# A nanobody against a bacterial relaxase domain

The target was a bacterial relaxase/mobilization nuclease domain-containing protein.

Target sequence: MATTKIFSISADDLAALNYIANPDKTDNGRLIITEGCSSDPLQASHDFAEIRKHGTDKSSVLAQHFIVCFKPGEITPERALQLGQEICEHFLKGEYQYFMTCYIDKNHTHLHVVFNKTNCIDGRTF

Starting nanobody, numbered sequentially rather than by an antibody scheme: EVQLVESGGGLVQAGGSLRLSCVASGITISGNIMAWYRQPPGNERDWVATINPRRSGYADSVKGRFTVSRDNAKNTLYLQMNSLEPEDTATYYCWDMRNRIWGQGTLVTVSS

Predicted structure:
């Protein structure tokens, strides 16, 4: 059974994107799936900022960080990414930009998803 | 090759209506987040409307006057613009968020 955790990113969403996209942990960037943004962390941060212009929220929150942890040997990285994509489509309903990576440097596979705080459709905050 | 081609712009009197089209080729837009933006003369590009398969959203300045829609069989995005005002004068651009592709734009001029 996978476990999940979510928390807010307030200071620097580019730093978060660079962190989850680490080539050493994502098979040189192969294990990345994005929705509505570039797979390059710098450009993705700009893509997020552009959509945040739709909203008027003055809070320091920029994005959300969602983590899914699998048990050792439970899932392949490629299958984990497919499942993560399904989870994001269900959870985010196709209305948020997200940057998802799969880490393979530990005993167990886990997914990192950074998604924008701003809803692409109506500009409301998550 | 993926292309978005806008059409339907032109000169229209204030209070009038216009329908813009954005025809996509090289991709299927039915599942994508698609948007309309506009760039008034001498100004930055402004968000107008966004649509996905389930719903649409609008900038406050156009709510109740503009409607975004799509026809999946024609692979085409539309913007119906009613009750046009001179402030709506701009080049209107179609945007595919998933593929991060802009169209070339279609000019709308609203005269008083």

All structures and outcomes here were computed, and none was tested at the bench.

## The CDR2 and CDR3 loops

We began with S56->W + R100->N, which was expected to be a much weaker binder than the starting design. In CDR3, R100 had rested on the target's C37 and S38 and formed a salt bridge with its D47. The shorter, neutral asparagine reached only target G36 and C37. In CDR2, tryptophan, like serine, merely grazed target I121. Losing D47 was a plausible cause, though the two mutations could not be separated.

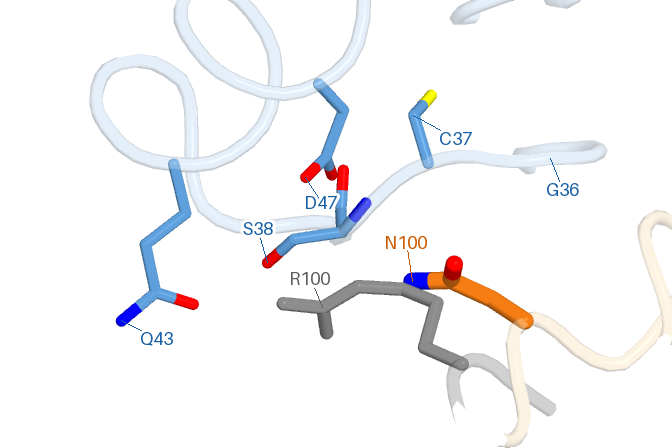
R100->N beside target C37, S38 and D47, with the old side chain gray, the new one orange and target residues blue. The close-ups each come from a single predicted structure, whose polar contacts are dashed; a bond that most other predictions lack is treated as absent in the text.

With G57->I, computed binding fell sharply. This CDR2 glycine had only brushed target I121, and the mutant could not be placed reliably on the target. Perhaps a branched side chain did not fit, or the loop needed glycine's flexibility.

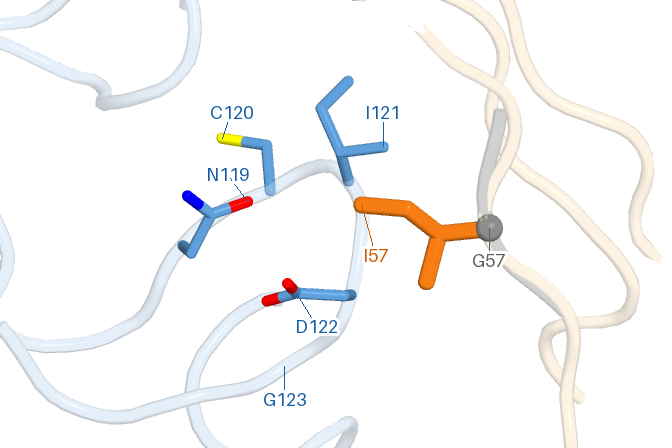
G57->I laid onto the earlier design's pose, near target C120, I121 and D122.

The calculation strongly disfavored N52->I. The CDR2 asparagine had leaned on target I121, so a hydrophobic replacement might have seemed natural, yet no dependable complex emerged. Asparagine's shape or polar amide may have mattered to the loop.

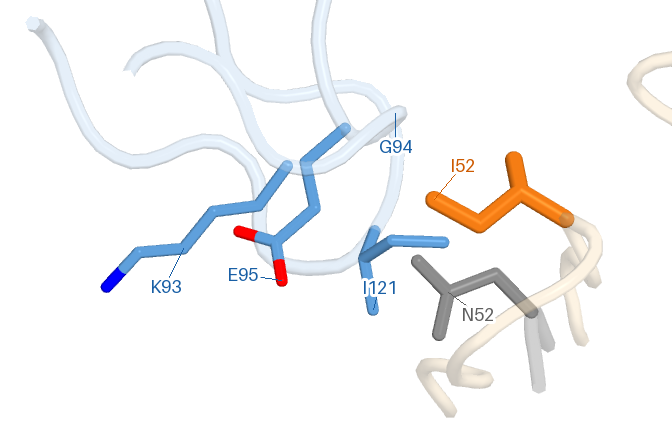
N52->I with target K93, G94, E95 and I121.

S56->Y + R100->K was also expected to be a far weaker binder. Lysine kept the positive charge and hydrogen-bonded to the backbone of target C37, but made no salt bridge with D47. Tyrosine hardly met target I121, and the binder's T50 lost its hydrogen bond to the target's C120 backbone. Either mutation could have been responsible.

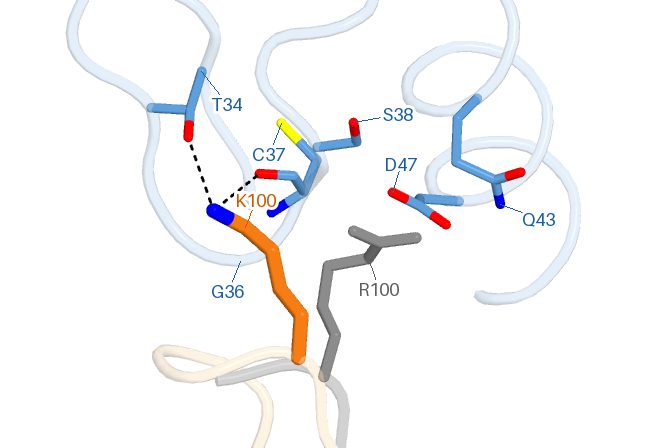
R100->K with target C37, S38 and D47.

R100->Y raised computed binding and became the current lead. Tyrosine kept arginine's contacts with target C37 and S38, and replaced the salt bridge to the target's helical D47 with both packing and a hydrogen bond. Nearby, binder M97 gained a backbone hydrogen bond to target G36. In the framework, Y37 settled against target E50 and E44 paired with target K53. A rigid ring with a polar tip apparently suited this site better than a flexible, charged chain.

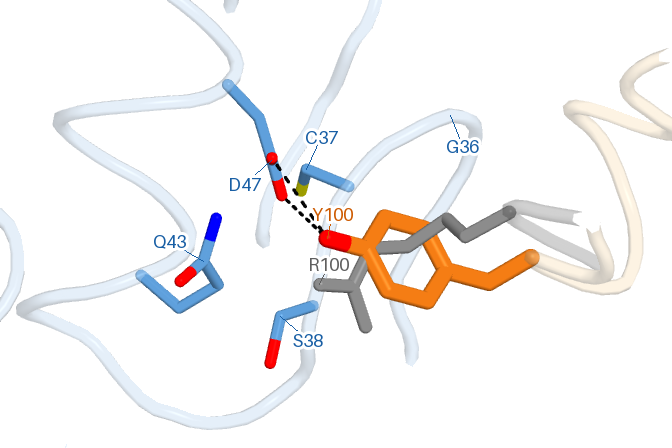
R100->Y with target G36, C37, S38 and D47.

## CDR1 and the CDR3 contact surface

The calculation favored I33->L + R98->H, and this mutant took over as the current lead, with Y100 retained. In CDR1, leucine sat against target C120 and I121 just as isoleucine had. In CDR3, histidine still lay against E35, on a target strand, but exchanged arginine's salt bridge for a hydrogen bond. A subtly better fit at either position could have explained the gain.

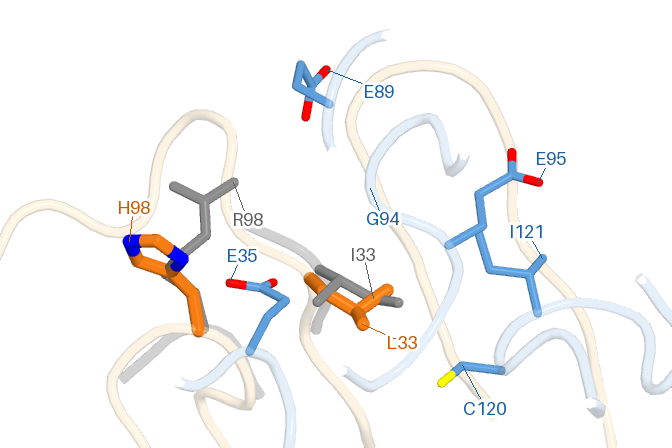
I33->L + R98->H with target E35, C120 and I121.

Computed binding went down with H98->F. Phenylalanine preserved the packing against target E35 but had no side-chain donor to maintain the hydrogen bond. That suggested the glutamate needed a polar partner as well as a surface to rest on.

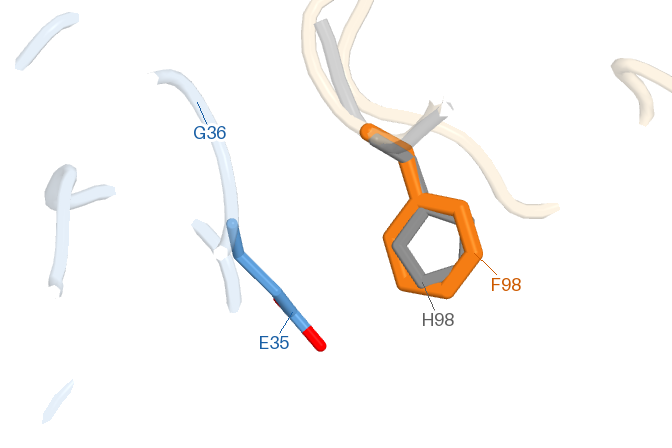
H98->F with target E35 and G36.

Y100->V was expected to be a much weaker binder. Valine touched target G36 and C37 but fell short of S38 and D47, and binder Y37 came away from target E50. New framework contacts with target I51 and D122 evidently did not compensate for the missing reach and hydroxyl.

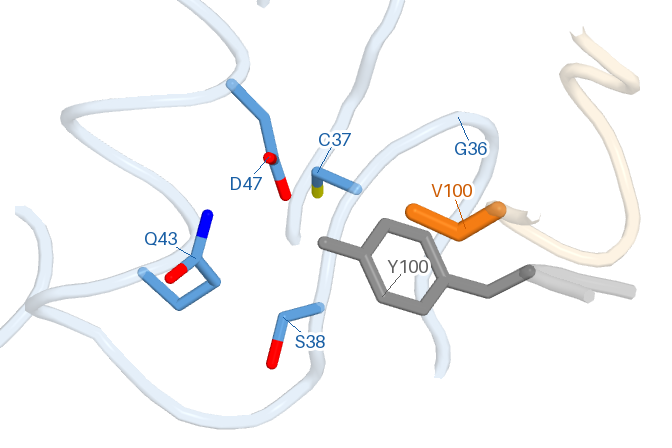
Y100->V with target G36, C37, S38 and D47.

H98->S + Y100->R was disfavored by the calculation. Serine kept a hydrogen bond to target E35 but lost histidine's packing. Arginine bonded to the target's C37 backbone and, unlike in the starting design, did not engage D47. Both positions gave something up, so neither could take the blame alone.

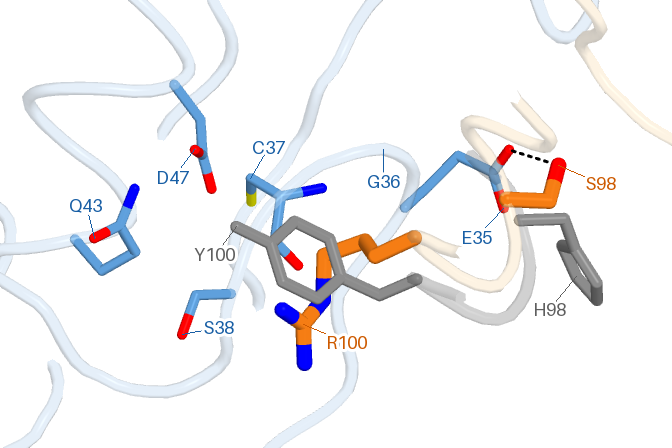
H98->S + Y100->R with target E35, C37, S38 and D47.

For G57->A + M97->F, computed binding dropped steeply. Alanine now pressed on target I121. In CDR3, phenylalanine kept methionine's contacts with target G36 and C120 and spread onto E35, G94, Y96 and Q97. Meanwhile, binder L33 and T50 both lost hold of target C120, including the threonine's hydrogen bond. The added bulk at either site may have pried this patch apart, a reminder that touching more of the target need not mean fitting it better.

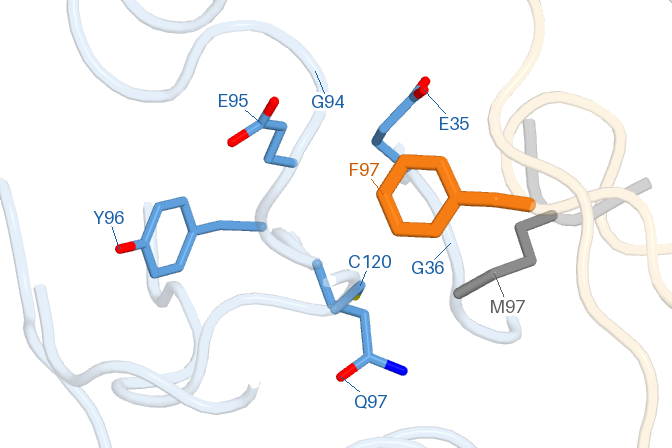
M97->F with target E35, G36, G94, Y96, Q97 and C120.

The calculation came down heavily against S56->L + Y100->F. Phenylalanine still covered target C37, S38 and D47 and added G36, but without a hydroxyl it lost the hydrogen bond to D47. Leucine, like serine, scarcely reached target I121. The missing hydroxyl was the more visible explanation, although leucine could have contributed.

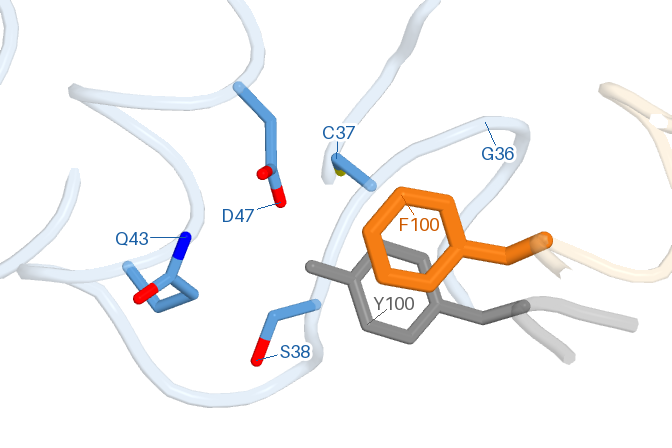
Y100->F with target G36, C37, S38 and D47.

## Around target I121 and D47

N52->Q + M97->F was expected to be a far weaker binder. The asparagine had contacted target I121, and the methionine target G36 and C120. With both enlarged, the predicted pose was too uncertain to show new contacts or to say which mutation did the damage.

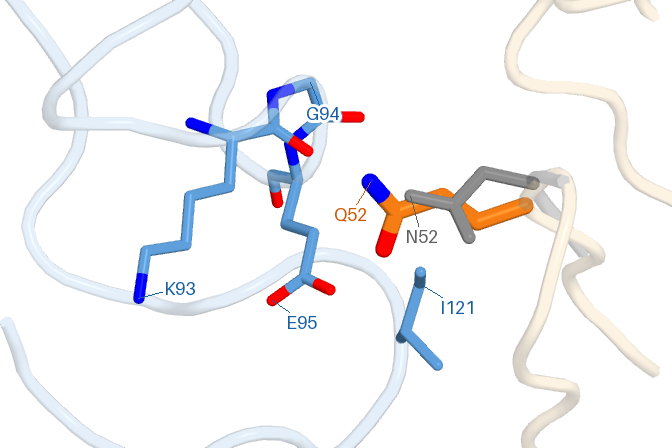
N52->Q laid onto the earlier design's pose, near target K93, G94, E95 and I121.

N52->L on its own sent computed binding far down, again without a trustworthy pose. Leucine resembles asparagine in outline but has no polar group. Together with the isoleucine and glutamine mutants, this hinted that the position beside target I121 needed both short length and polarity, though there were no reliable contacts to confirm it.

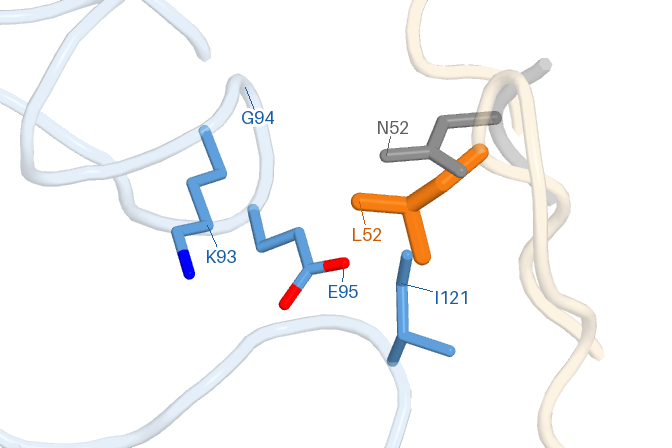
N52->L laid onto the earlier design's pose, near target K93, G94, E95 and I121.

The single reversion Y100->R was strongly disfavored by the calculation. Arginine bonded to the backbone of target C37 but gave up S38 and D47, and binder M97 lost its backbone hydrogen bond to target G36. This supported tyrosine's value in the current lead. The penalty had been milder when H98->S accompanied the same reversion, a difference the contacts did not clearly explain.

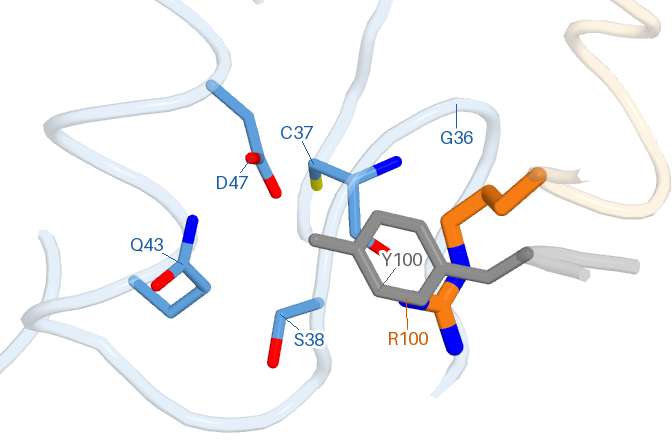
Y100->R with target G36, C37, S38 and D47.

## The CDR2 edge

S56->Q left computed binding about where it was, and the current lead stayed in place. Glutamine, like serine, only skimmed target I121, so this position seemed to tolerate a longer polar chain. The larger hydrophobic residues tried here had always come with a mutation at binder position 100, leaving their own effect unknown.

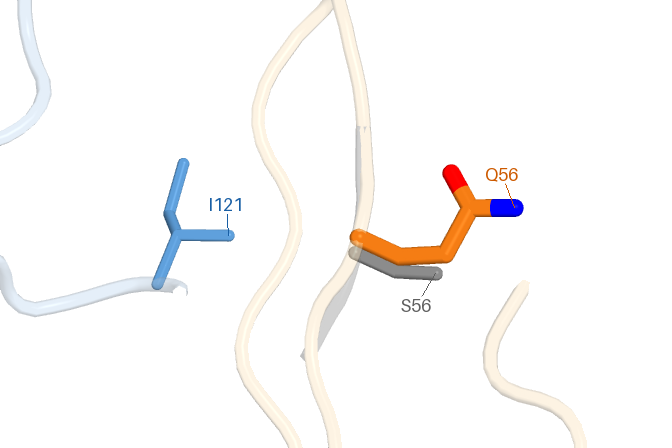
S56->Q beside target I121.

The calculation was indifferent to Y58->R, which was not carried forward. Neither the tyrosine nor the arginine made more than glancing contact with target I121, and the new charge found no partner on the target.

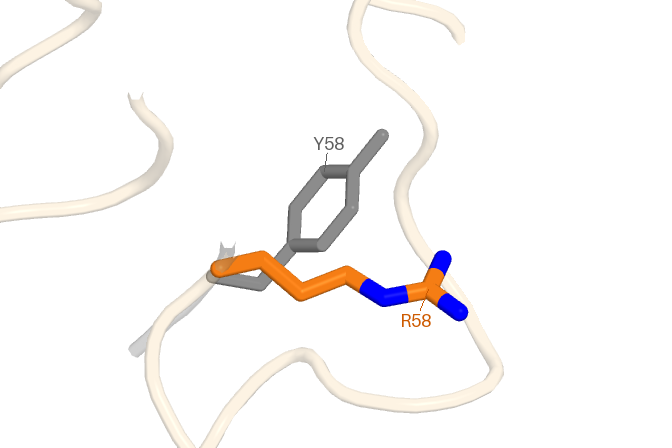
Y58->R, with no target residue close enough to be drawn.

Y58->K was expected to bind about as well as the current lead, which was kept. Lysine likewise stayed at the fringe of target I121, suggesting that this side chain contributed little to the interface.

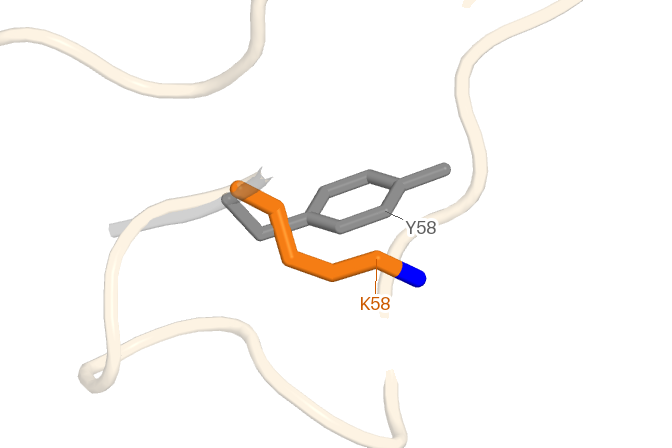
Y58->K, with no target residue near enough to be shown.

## The interface as a whole

The best design carried I33->L + R98->H + Y100 in place of R100. It had a confidently predicted interface and was expected to be a much stronger binder than the starting nanobody.

Final sequence: EVQLVESGGGLVQAGGSLRLSCVASGITISGNLMAWYRQPPGNERDWVATINPRRSGYADSVKGRFTVSRDNAKNTLYLQMNSLEPEDTATYYCWDMHNYIWGQGTLVTVSS

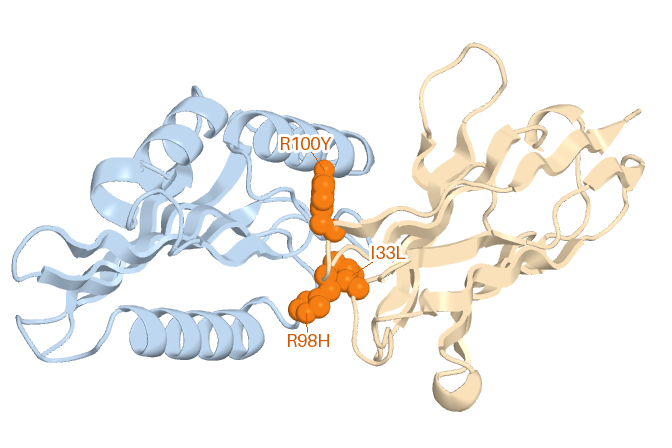
The whole final complex, with the target pale blue, the binder pale orange and the side chains that differ from the start as orange spheres.

So what did this target want? In CDR3, the predictions favored tyrosine at position 100, with a ring to lie on target C37 and S38 and a hydroxyl to meet D47. They favored a polar partner for target E35 at position 98, where histidine both packed and hydrogen-bonded. Between these target sites, the binder's M97 held the backbone of G36 while its flexible side chain reached C120.

Around the target's C120 and I121 loop, the favored design used an aliphatic residue at 33, T50 for a backbone hydrogen bond, asparagine at 52 and glycine at 57. The binder's R54 and R55 offered positive charge to target E95, with R55 also reaching D122, while framework Y37 and W47 rested on the target's helical E50 and H54. Those four binder residues and T50 were never varied, so their roles rested on modelled contacts alone.

The predictions argued against losing the hydrogen bonds to target D47 and E35, replacing binder N52, or adding bulk at binder position 57. Phenylalanine at 97 was suspect, though never tested alone. Glutamine at 56 and a positive charge at 58 were tolerated but brought no computed gain.